# Mutating a nanobody against a Neoroseomonas PqqD family protein

The target was a PqqD family protein from Neoroseomonas, possibly one domain of it. The binding site combined a short loop with a neighbouring, largely hydrophobic helical surface.

Target sequence: MTVSISVFCPTDCFRLEPGVRLRPVPELGHCLAYTPARPALHRLNPSAWLLAELADGRPLAAIAADFGEAMAEIGGEAKLSDVEAALVGLIELGIVGKLATPATEGSQNA

Starting nanobody (VHH): EVQLVESGGGLVQAGGSLRLSCVASGITFGLGAMAWYRQPPGNERDWVATIIFTRTFYADSVKGRFTVSRDNAKNTLYLQMNSLEPEDTATYYCWDQRYDIWGQGTLVTVSS

Numbering runs sequentially along each chain, without an antibody scheme. All structures and binding effects here came from computation, not experiment.

In the starting model, binder Y37, W47, T50 and W95 held the target's P26–L28 loop, and F57 bridged target P24, P26 and W49. Binder L31, I52 and F53 covered the helices, where R55 paired with target E53. Each mutant was built on and compared with the best design so far, called the reference.

## F53L/W95F

Binder F53 had rested on target L50, A70 and I74, and binder W95 on target L28. Shrinking both had a negative predicted effect. No reliable pose emerged, so lost hydrophobic coverage was only a plausible explanation.

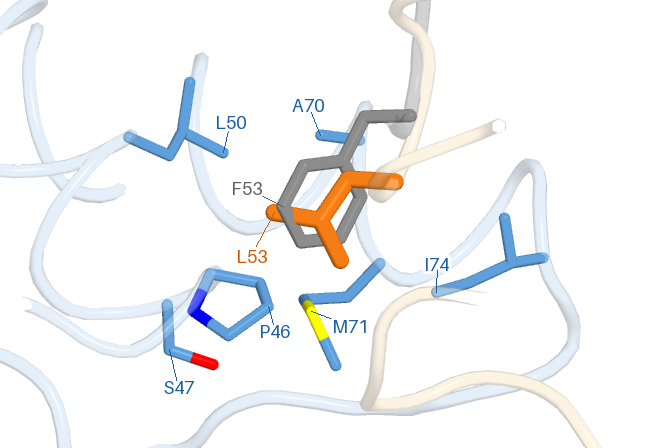
F53L near target L50, A70 and I74, with the old side chain gray, the new one orange and target residues blue. In every panel, a dashed line is a polar contact in that particular model; the text goes by what most predictions agree on, which may be fewer bonds.

## F53A/F57Y

This pair removed the F53 ring from the target helices and added a hydroxyl to F57, which had touched target P24, P26 and W49. The mutant underperformed in silico and could not be placed confidently. Alanine probably left a gap, although tyrosine may also have contributed.

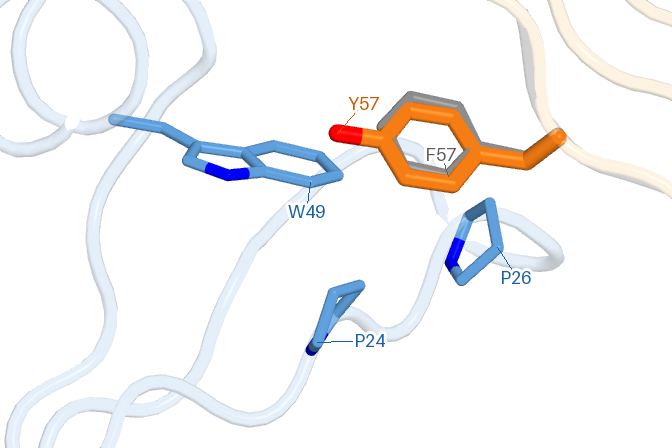
F57Y overlaid on the earlier pose, near target P24, P26 and W49.

## G30T

G30 in CDR1 had only grazed target I74. Threonine was superior by the score and entered the reference. Its contact stayed marginal, so the gain may have come from a β-branched residue stiffening the loop.

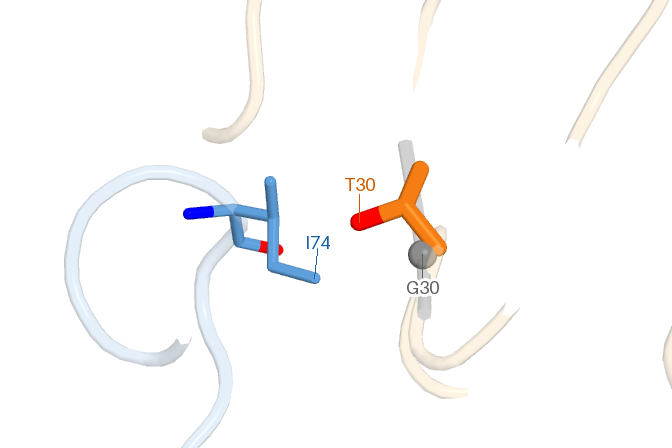
G30T beside target I74.

## M34L/F57W

M34 in CDR1 had no lasting target contact, while F57 in CDR2 lay against target P26 and W49. The predicted effect was positive, and both mutations were kept. L34 stayed off the interface and W57 retained the same partners. The larger indole may have covered them better, but its share was not isolated.

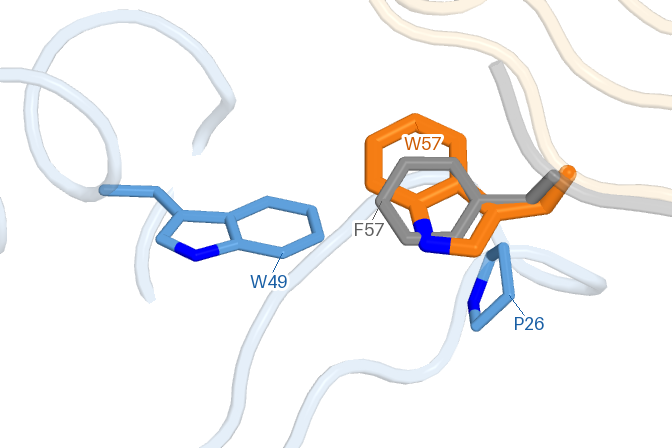
F57W with target P26 and W49.

## F29L/W57F

This mutant changed F29, outside the interface, and restored phenylalanine where W57 met target P26 and W49. It was expected to be a weaker binder. F57 kept both partners, but binder L31 lost target M71, and framework R70 and N72 lost their packing on target I74. F29 may have been supporting that region from within.

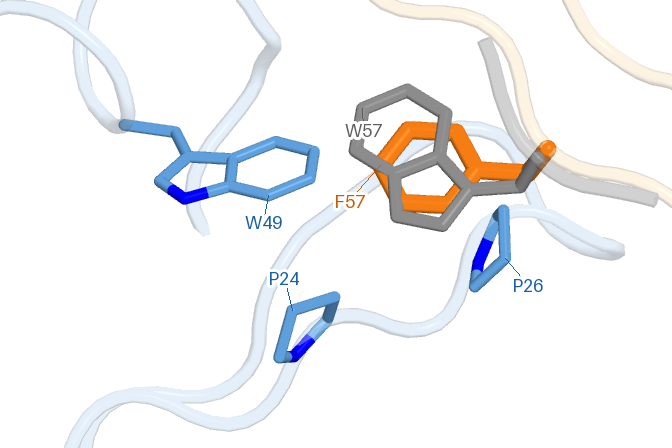
W57F with target P24, P26 and W49.

## T30V/F53I

Binder T30 had brushed target I74, and binder F53 had spanned target P46, L50, A70, M71 and I74. The pair was inferior by the score. V30 now packed against target I74, but I53 did not reach target P46, suggesting that the ring's breadth mattered more than the added contact.

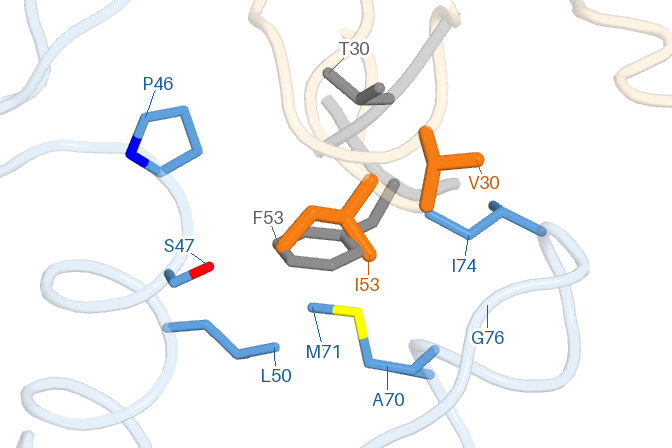
F53I and T30V near target P46, L50, M71 and I74.

## A33Y/R55Y

Tyrosines replaced A33, which sat against target G29, and R55, the salt-bridge partner of target E53. They were predicted to destabilize the complex severely, and no dependable pose was found. Crowding at the loop and loss of the charge pair were both possible causes.

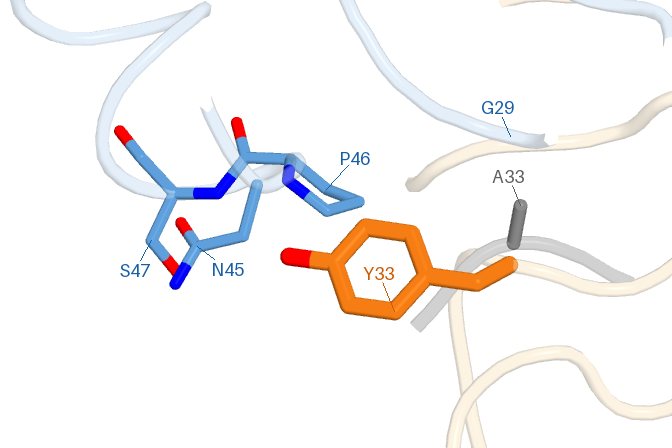
A33Y overlaid on the earlier pose, near target G29 and P46.

## L31M/T50K

Binder L31 had touched target M71, while binder T50 had hydrogen-bonded to the backbone of target P26. The mutant underperformed badly in silico. Its pose was uncertain, but a long, charged lysine seemed a poor substitute for a short hydroxyl side chain close to the target backbone.

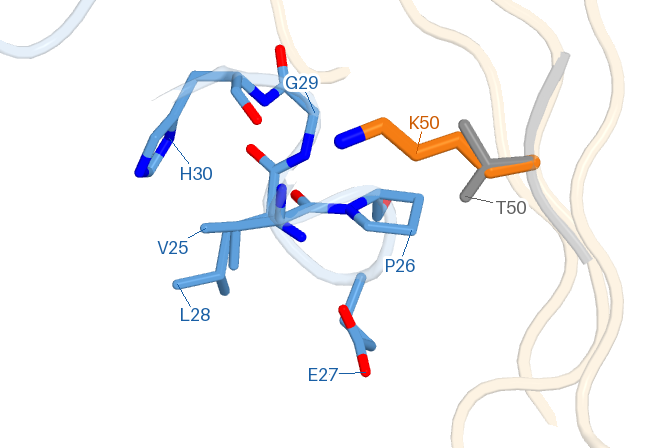
T50K overlaid on the earlier pose, beside target V25 through H30.

## I52R/W57N

Binder I52 had nestled among target G29, P46 and W49, with binder W57 covering target P26 and W49. Making both polar had a strongly negative predicted effect. No convincing pose remained, probably because both hydrophobic partners of target W49 were gone.

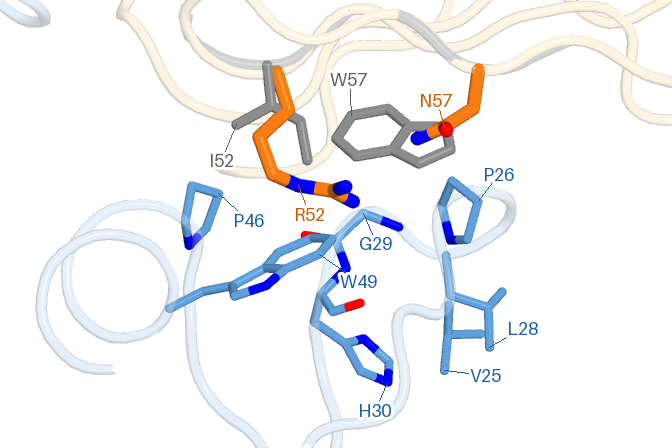
I52R and W57N overlaid on the earlier pose, near target P26, P46 and W49.

## A33V/T54S

A33 in CDR1 had contacted target G29, and T54 in CDR2 target E73. This mutant was expected to bind more weakly. V33 additionally reached target P46, but S54 scarcely met target E73, and binder N72 stopped packing on target I74. Either valine's bulk or serine's missing methyl could have loosened that edge.

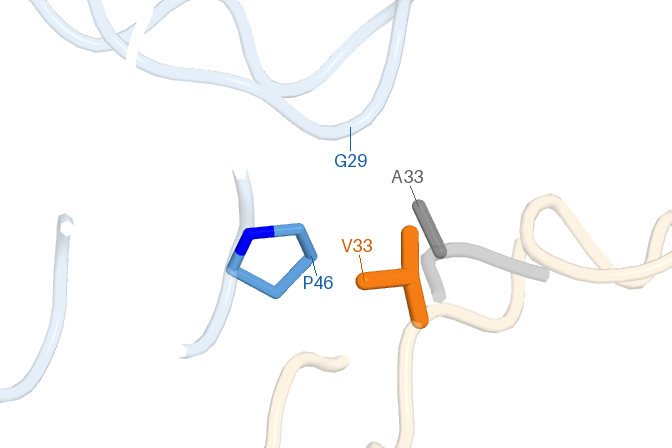
A33V with target G29 and P46.

## A33H/T54D

The same positions, facing target G29 and E73, became histidine and aspartate. The result was far inferior by the score and lacked a trustworthy pose. Histidine may have crowded the loop, while aspartate risked repelling target E73.

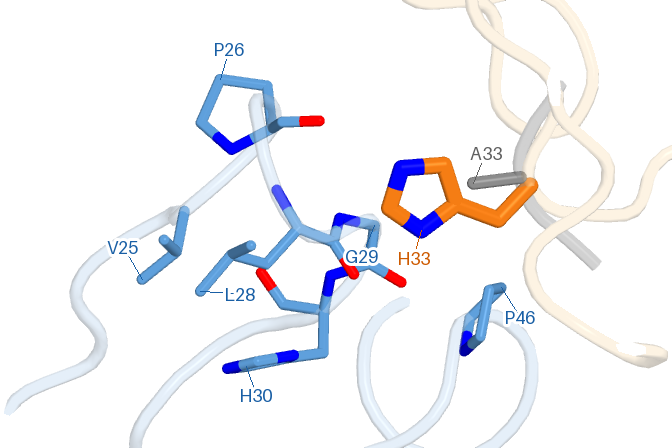
A33H overlaid on the earlier pose, near target L28, G29 and P46.

## G32H/I52P

Binder G32 had skimmed target P46, and binder I52 had touched target G29, P46 and W49. The mutations were predicted to destabilize the complex greatly. H32 found no steady partner, and P52 kept only target W49. Binder F53, T54 and W57 gained target F67, A70 and P24 respectively, perhaps reflecting a shifted fit as proline distorted CDR2.

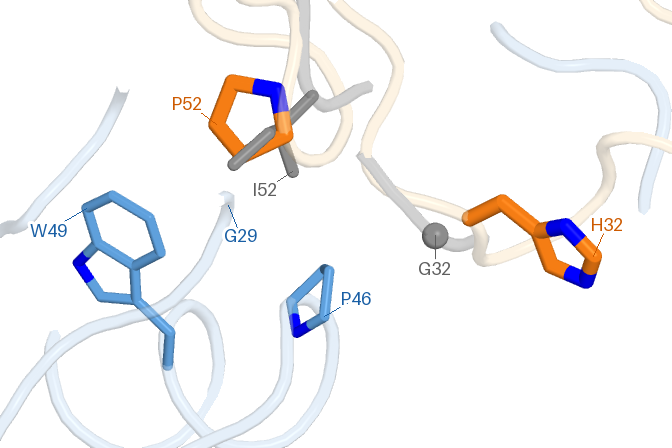
I52P and G32H near target G29, P46 and W49.

## W95N

W95 in CDR3 had leaned on target L28. Asparagine alone had a large negative predicted effect. N95 made no persistent contact, and binder I52 lost target G29, suggesting that the tryptophan had helped seat the whole loop.

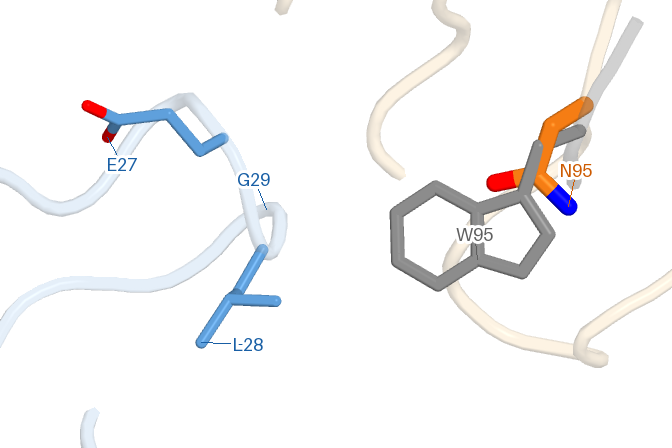
W95N beside target E27, L28 and G29.

## A33H

Here histidine replaced the alanine facing target G29 with no accompanying mutation. The mutant underperformed heavily in silico and had no reliable pose. A33H was therefore damaging even without T54D, most likely for lack of room.

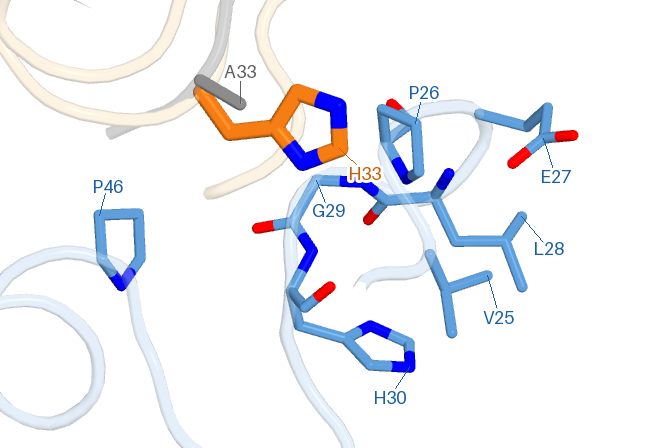
A33H overlaid on the earlier pose, near target P26, G29 and P46.

## L31D/Y99N

Binder L31 had packed against target M71, whereas Y99 in CDR3 had no stable target contact. The pair outperformed the reference in silico and was carried forward. D31 kept target M71 and added a hydrogen bond to target S47, while N99 stayed clear. That bond was the likeliest benefit, though the mutations were never separated.

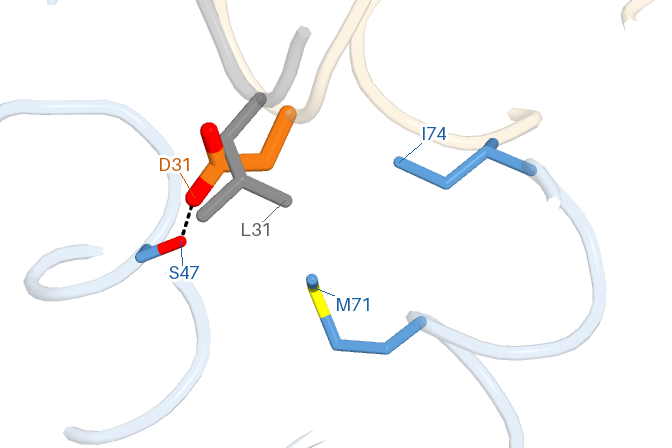
L31D with target S47, M71 and I74.

## D31E/A33Q

This pair lengthened D31, the partner of target S47 and M71, and A33, next to target G29. It was expected to be a much weaker binder. E31 kept the hydrogen bond but lost target M71, while Q33 bonded to the backbone of target G29 and touched target P46. The new contacts apparently could not offset a poorer fit.

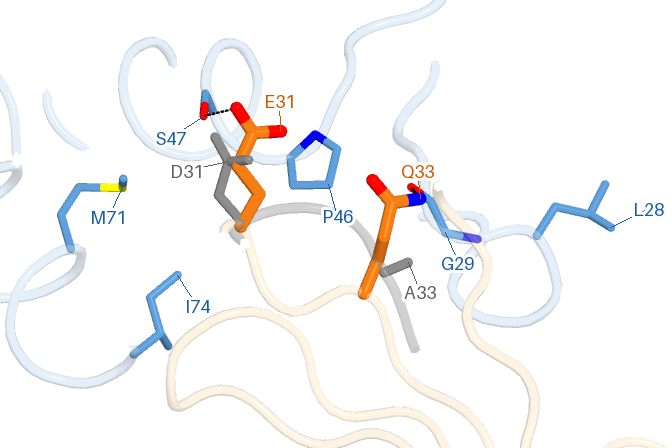
D31E and A33Q near target G29, P46, S47 and M71.

## I52V/T54L

Binder I52 had met target G29, P46 and W49, and binder T54 target E73. The predicted effect was about neutral, so the reference stayed. V52 gave up only target G29, and L54 still touched target E73. Both seemed tolerated, unless opposing effects cancelled.

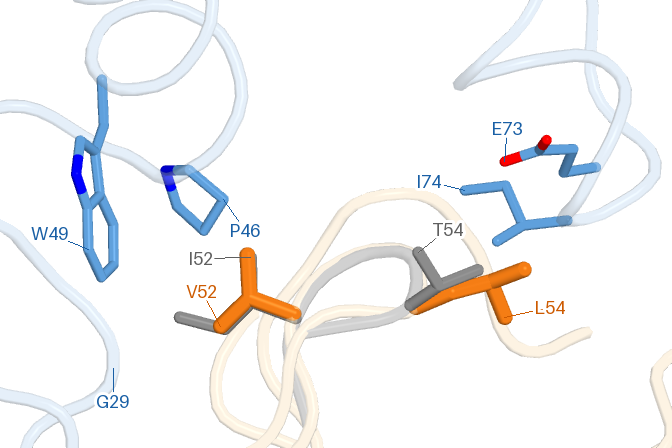
I52V and T54L near target G29, P46, W49 and E73.

## D31E/I52L

Glutamate again replaced the aspartate at target S47 and M71, and leucine replaced the isoleucine at target G29, P46 and W49. The mutant was far inferior by the score. E31 retained only target S47, and L52 lost target G29. Since valine had shed that contact without evident cost, suspicion fell on glutamate's length or leucine's different branching.

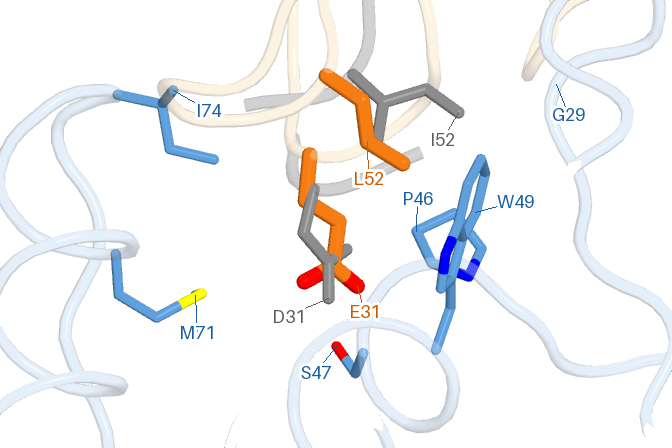
D31E and I52L near target G29, S47, W49 and M71.

## I52T/F53Y

Hydroxyls were introduced at I52, beside target P46 and W49, and F53, surrounded by target P46, S47, L50, A70, M71 and I74. The predicted effect was strongly negative. With no credible pose, the cost of burying polar groups remained a likely but unconfirmed cause.

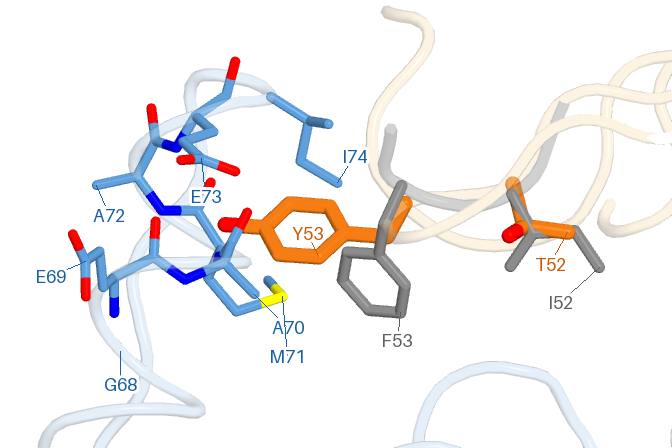
F53Y and I52T overlaid on the earlier pose, near target A70, M71 and I74.

## The final design and what this target wants

The best design carried G30T/L31D/M34L/F57W/Y99N. It had a confidently modelled interface and was expected to be a much stronger binder than the start.

Final sequence: EVQLVESGGGLVQAGGSLRLSCVASGITFTDGALAWYRQPPGNERDWVATIIFTRTWYADSVKGRFTVSRDNAKNTLYLQMNSLEPEDTATYYCWDQRNDIWGQGTLVTVSS

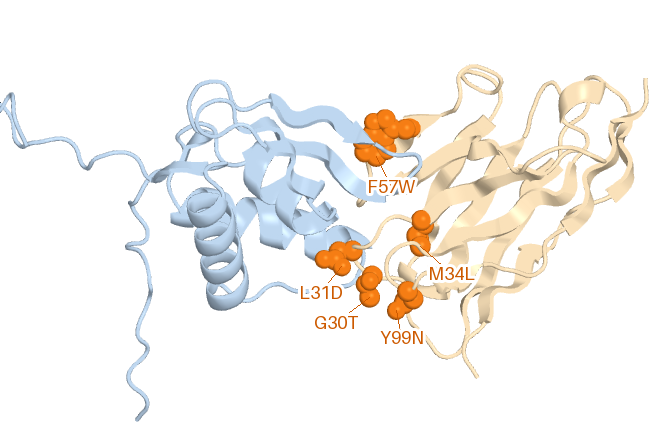
The final complex, with the target pale blue, the binder pale orange and side chains differing from the start as orange spheres.

The predictions favored a hydrophobic CDR2 centre: phenylalanine at binder position 53 against the helices, isoleucine or perhaps valine at 52, and an aromatic, probably best tryptophan, at 57. On the target loop, they favored W95 against target L28 and a small alanine at 33, while binder Y37 and T50 supplied hydrogen bonds to the backbone and W47 added packing.

At the rim, the preferred design had threonine at 30, a short aspartate at 31 reaching target S47, and R55 paired with target E53. Binder T54, R70 and N72 lined target E73 and I74. The predictions argued most directly against histidine at 33 and asparagine at 95. Paired mutations also cautioned against other bulk at 33, glutamate at 31, lysine at 50, proline at 52, smaller residues at 53, and polar groups in the hydrophobic centre.